Engineer: The target is a CHC2-type zinc finger domain-containing protein from Mucilaginibacter: MNFDENDVAKYAQLDLVNIISRYVLLQPSRKALKGKCPFHKDDTTSLMVSPEKNTFKCFGCGAEGGAVEFLMGIDGKSRNEVISQLAQQTFGVTKKVVA

The starting design is a 91-residue minibinder: SLREIIRDLIRVLRNYIEFTEELLRESSSPRRRRRLRRYRRRFRRTRRRALRLQRSSGGSERARRRRYERIVAQRDRVADEFSEVAYSNNQ

Folding the sequences together gives this model.
Amino acid sequence: MNFDENDVAKYAQLDLVNIISRYVLLQPSRKALKGKCPFHKDDTTSLMVSPEKNTFKCFGCGAEGGAVEFLMGIDGKSRNEVISQLAQQTFGVTKKVVA
Amino acid sequence: SLREIIRDLIRVLRNYIEFTEELLRESSSPRRRRRLRRYRRRFRRTRRRALRLQRSSGGSERARRRRYERIVAQRDRVADEFSEVAYSNNQ
């Protein structure tokens, strides 16, 4: 059994804002944060990140999801590869505080 | 190029409109639906401005870039306000 059910629960709680801000300068915008998408040439702020929903969506290229999906895009890696990297970290698994 | 970034802006606005329509299909609250329809109209208006700029052949590149930048600013204002209705829970 790969990283399906346990990984969905375990890694769905990662704080997406914390992760994305390591790669993208995010600006506050009411209920969201916005920035330049790292997955395509973004001449404007097409990336939108919802802390409340713990999701992102790029309105330029269509990339969307949670922390695992973002890391897949940033590193150019499969879901299993990203999950393996997360499992190997000694620190830094940051859970999203549920509202 | 300016032509390319205008095309990209039109695509971005189409994507905002599509997302708004997705949220409308998911929402049963009349108040939330009314707000979503209002933002859809504003994104559609902004997209129409971008389409008019795309079809225009007049003016210097500098003037056309200034028009582009004003349309982007309008998109940004609408998107900033839209985030409140799009990313609020329990709607």

Where do they meet?

Analyst: Binder helix 1 lies against target Met48, Lys57 and Phe59, while helix 3 meets a basic stretch that includes target Arg30, Lys31 and Lys34. All structures and binding effects here are predictions, and none is measured.

Engineer: Binder Asn89, in the closing loop, rests against target Glu52 and hydrogen-bonds to it through side chain and backbone. Does Asn89 to His make the binder stick better?

Analyst: No, predicted binding worsens. His keeps only the backbone bond, so its ring probably cannot stand in for the amide.

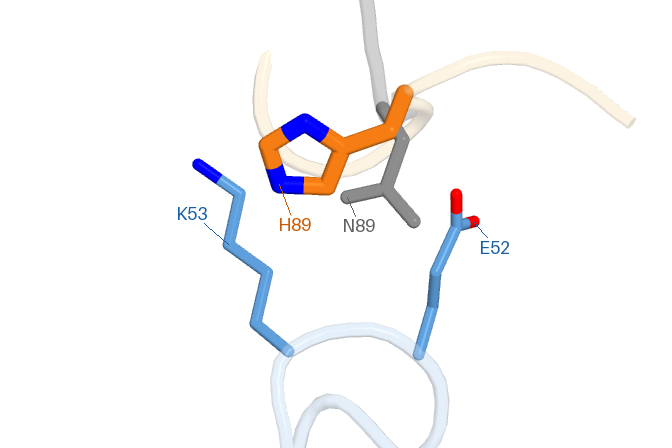
Asn89 to His near target Glu52 and Lys53, with the old side chain gray, the new one orange and target residues blue. Each close-up shows one of several predicted models, with close polar atoms joined by dashes; the description keeps to bonds found in a majority of the models.

Engineer: Binder Ala79, on helix 3, grazes target Met48. Should I worry about Ala79 to Val?

Analyst: No, it seems to leave predicted binding alone, so Ala stays. Val settles against Met48, but the added contact brings no clear benefit.

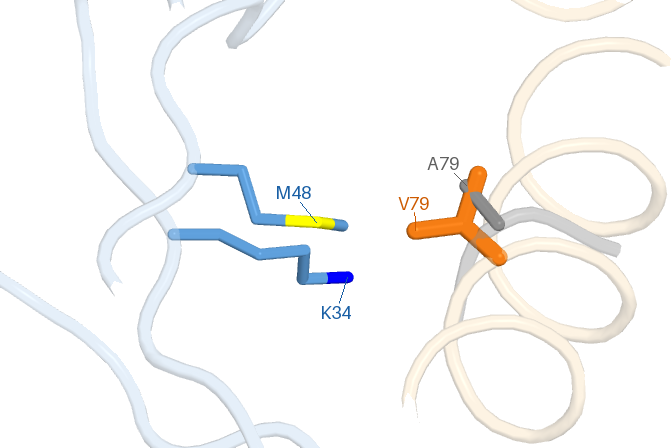
Ala79 to Val near target Lys34 and Met48.

Engineer: Binder Tyr16, on helix 1, lies against target Met48 and Phe59. Would Tyr16 to Phe be preferred over the baseline?

Analyst: Yes, it is predicted to bind better and becomes the baseline. Phe keeps both contacts, although binder Tyr87 leaves Met48. This nonpolar patch probably suits a ring with no hydroxyl to strip of water.

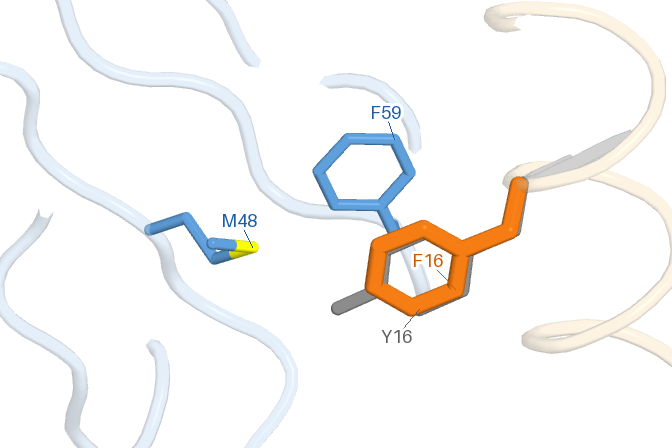
Tyr16 to Phe near target Met48 and Phe59.

Engineer: Binder Glu84, on helix 3, touches target Arg30 and Lys31, forming a salt bridge with Arg30. Tell me if Glu84 to Asp compromises binding.

Analyst: No, modelled binding is about the same, so Glu stays. Asp loses Lys31 but keeps the bridge, suggesting that charge matters more than reach.

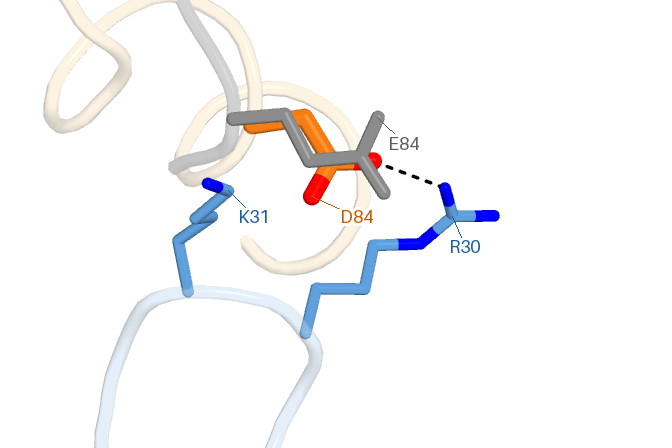
Glu84 to Asp near target Arg30 and Lys31.

Engineer: Binder Asp80, on helix 3, hydrogen-bonds to target Ser29, touches Arg30 and pairs with Lys34. Does Asp80 to Asn improve binding?

Analyst: No, computed binding weakens. Asn keeps the Ser29 bond but loses Arg30 and the salt bridge. Binder Asp76 picks up Lys34, apparently without making up the loss.

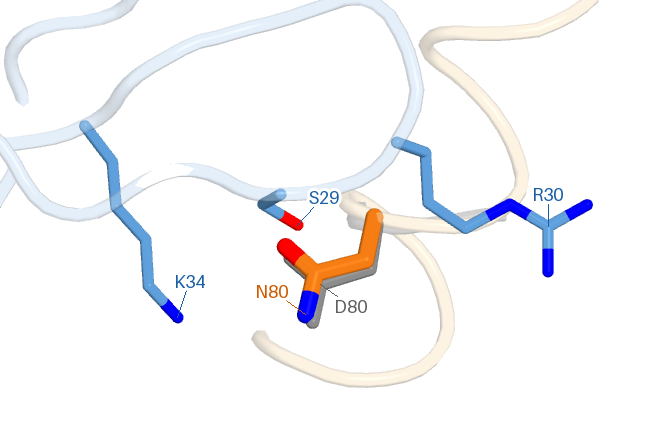
Asp80 to Asn near target Ser29, Arg30 and Lys34.

Engineer: Binder Tyr68, on helix 3, only brushes target Asp43 and Thr44. I'm worried Tyr68 to Asp might wreck binding. Should I be?

Analyst: Yes, binding is predicted to worsen greatly. Asp finds no steady contact, and binder Val12, Phe16 and Phe19 each lose one. An acid near this acidic target loop may push the binder out of position.

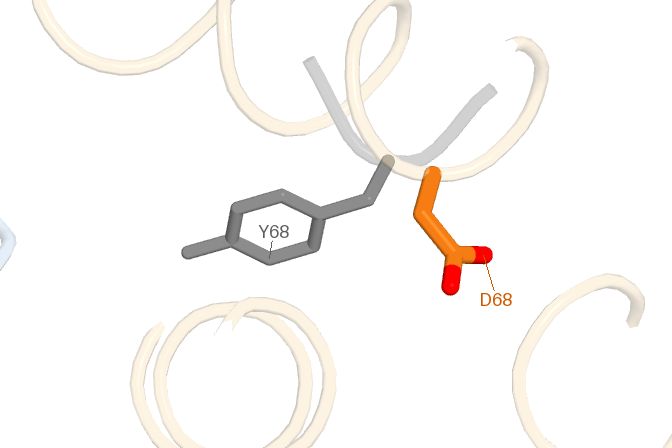
Tyr68 to Asp, with the old binder laid onto the new pose and no target residue close enough to draw.

Engineer: Back to binder Glu84, bridged to target Arg30. Would Glu84 to Arg beat the baseline?

Analyst: No, the baseline is predicted to bind far better. Arg still touches target Arg30 and Lys31, but attraction likely turns into repulsion.

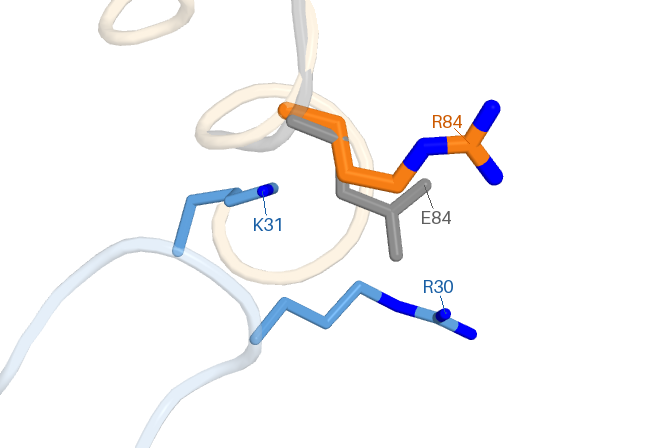
Glu84 to Arg near target Arg30 and Lys31.

Engineer: Binder Val12, on helix 1, sits against target Phe59. Tell me if Val12 to Met compromises binding.

Analyst: Yes, predicted binding suffers. Met keeps Phe59 and reaches target Ser46, but binder Ile5, Arg75 and Ser83 lose contacts. The longer chain may shift how the helices sit.

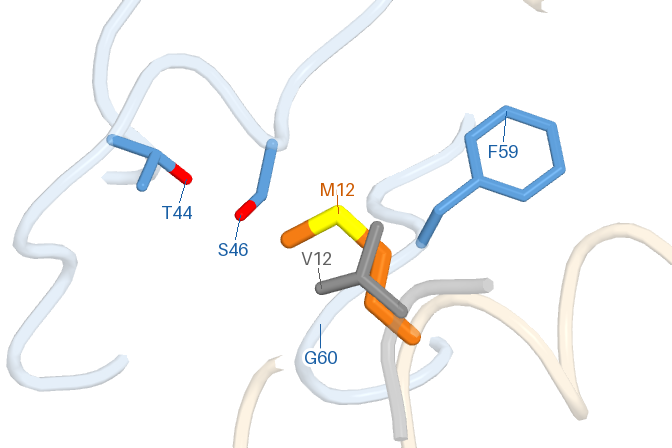
Val12 to Met near target Ser46 and Phe59.

Engineer: Binder Asp76, on helix 3, hardly reaches target Lys34. Does Asp76 to Leu make the binder stick better?

Analyst: No, modelled binding stays roughly where it is, and Asp remains. Leu only skims target Lys34, Thr44 and Thr45, probably too lightly to matter.

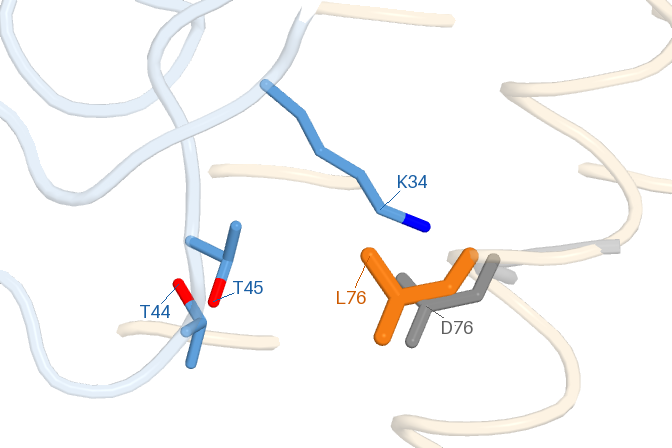
Asp76 to Leu near target Lys34, Thr44 and Thr45.

Engineer: Binder Asp8, on helix 1, grazes target Thr44. Should I fear for binding with Asp8 to Leu?

Analyst: No, the change is expected to enhance it and joins Phe16 in the baseline. Leu nestles against target His40, Asp42 and Thr44, while binder Tyr68 and Arg75 gain hydrogen bonds to that loop. Better packing and the removal of a negative charge near target acids may both help.

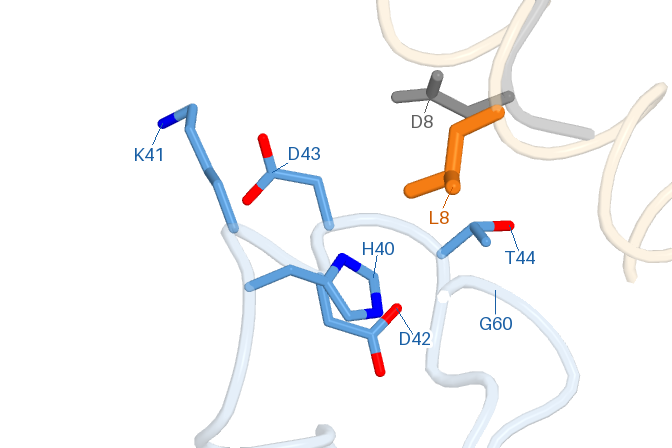
Asp8 to Leu near target His40, Asp42, Asp43 and Thr44.

Engineer: Binder Ala86, on helix 3, just reaches target Lys53. Would Ala86 to Trp be preferred?

Analyst: No, the baseline is predicted to bind far better. Trp contacts target Met48 and Ser50, but binder Leu8 loses its hold on the loop. The bulky ring may tilt the binder.

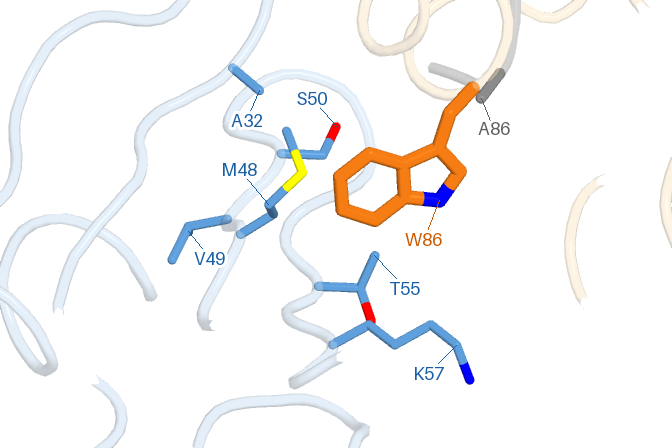
Ala86 to Trp near target Ala32, Met48 and Ser50.

Engineer: Binder Phe19, on helix 1, lies against target Lys57 and Phe59. Tell me if Phe19 to Glu compromises binding.

Analyst: Yes, computed binding drops. Glu forms a salt bridge with Lys57 and still touches Phe59, but that pairing seems worth less than aromatic packing.

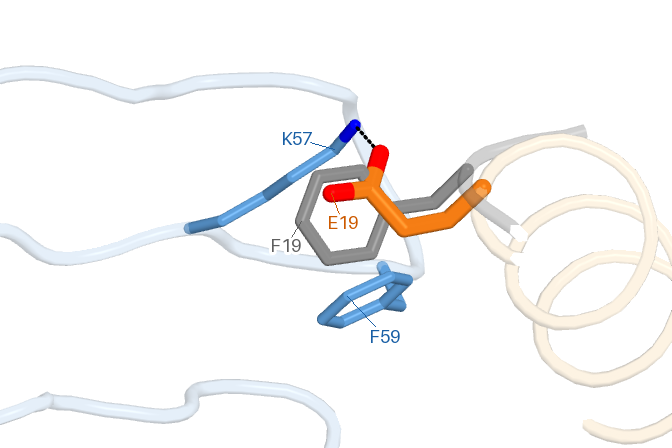
Phe19 to Glu near target Lys57 and Phe59.

Engineer: In the current baseline, binder Asp76 has a salt bridge to target Lys34. Does Asp76 to Ser improve binding?

Analyst: No, predicted binding worsens. Ser only brushes Lys34 and Thr45, and binder Tyr68, Asp80 and Ser83 lose contacts. Losing the bridge is a plausible cause, since the baseline in the Leu trial has none there to lose.

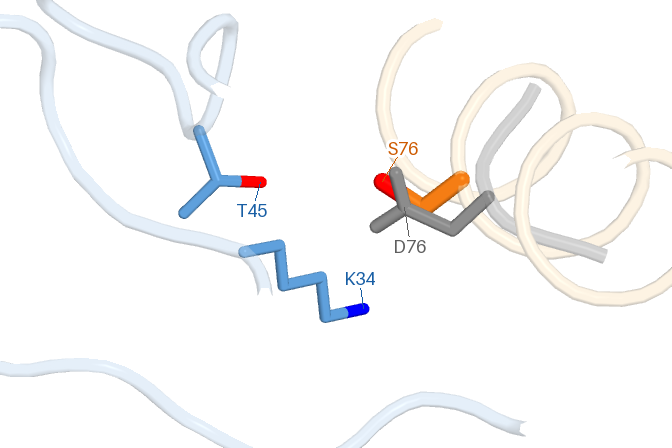
Asp76 to Ser near target Lys34 and Thr45.

Engineer: Binder Ile5, on helix 1, rests on target Asp43. Should Ile5 to Ala worry me?

Analyst: Yes, binding is predicted to worsen. Ala scarcely reaches Asp43, and binder Leu8 and Tyr68 lose contacts with that loop, despite gains elsewhere. Ile's bulk probably helps seat the loop.

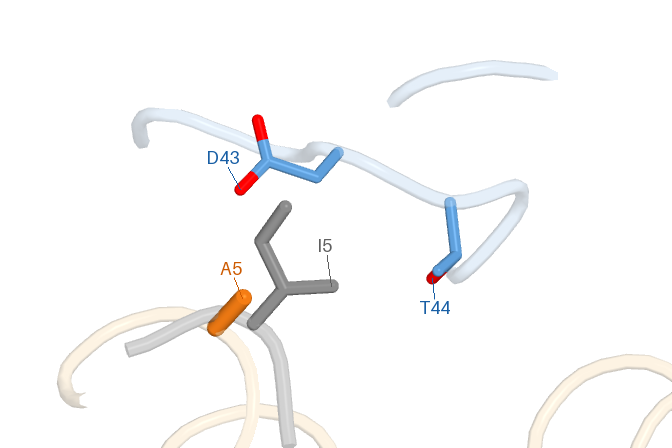
Ile5 to Ala near target Asp43 and Thr44.

Engineer: Binder Arg75, on helix 3, hydrogen-bonds to the backbone of target Thr44 and Thr45, and to Thr44's side chain. Would Arg75 to Phe be preferred?

Analyst: No, the prediction strongly favors the baseline. The variant has no reliable pose, so its contacts are unknown. A Phe ring cannot donate those bonds, which may be the reason.

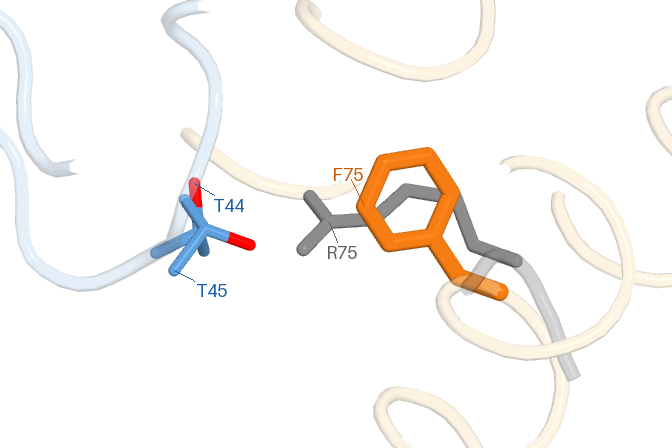
Arg75 to Phe near target Thr44 and Thr45.

Engineer: Binder Ser88, in the closing loop, skims target Glu52 and Lys53. Tell me if Ser88 to Arg compromises binding.

Analyst: Yes, modelled binding falls sharply. Arg sits near target Lys31, likely repelling it, and binder Tyr68, Asp80 and Ser83 lose contacts.

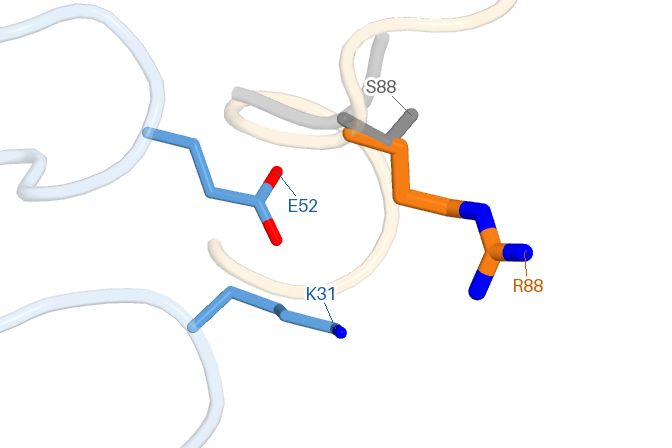
Ser88 to Arg near target Lys31 and Glu52.

Engineer: Binder Glu84 now touches target Arg30 and Lys31 without a salt bridge. Does Glu84 to Lys make the binder stick better?

Analyst: No, predicted binding is far worse. Lys keeps both contacts, while binder Arg75 loses its bond to target Thr45. As with Arg here, positive charge beside basic residues is the likely problem.

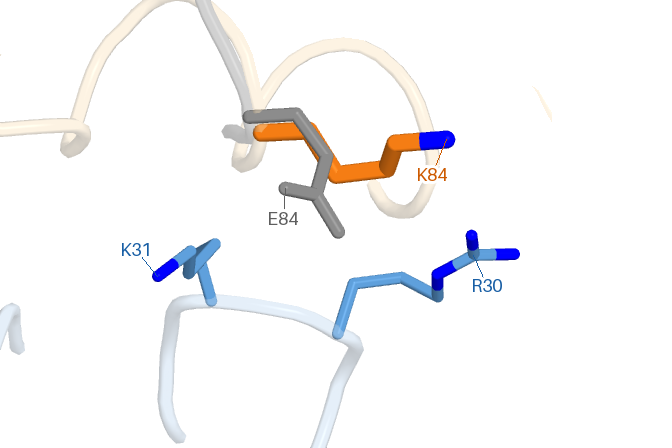
Glu84 to Lys near target Arg30 and Lys31.

Engineer: Which design comes out best?

Analyst: The one carrying Tyr16 to Phe and Asp8 to Leu: SLREIIRLLIRVLRNFIEFTEELLRESSSPRRRRRLRRYRRRFRRTRRRALRLQRSSGGSERARRRRYERIVAQRDRVADEFSEVAYSNNQ

It is predicted to bind better than the start, with a confidently modelled interface.

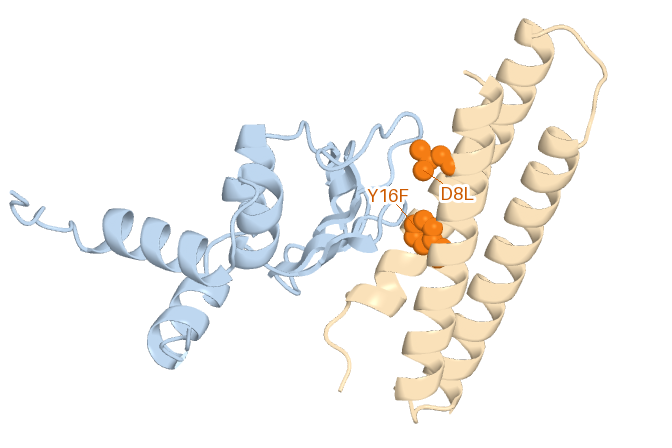
The final complex, with the target pale blue, the binder pale orange, and binder Leu8 and Phe16 as orange spheres.

Engineer: What does this target want from a binder?

Analyst: On helix 1, the predictions favor nonpolar side chains: Ile5 and Leu8 against the target loop from His40 to Thr44, and compact Val12 with aromatic Phe16 and Phe19 around target Phe59. Further along, they favor polar partners: Tyr68 and Arg75 bonding to target Thr44, Asp76 and Asp80 pairing with target Lys34, either acid at position 84 beside target Arg30, and Asn89 bonding to target Glu52.

They disfavor positive charge at binder positions 84 and 88, acids at 8, 19 and 68, and added bulk such as Met12 or Trp86. A new local contact is a poor trade when the rest of the modelled interface loosens.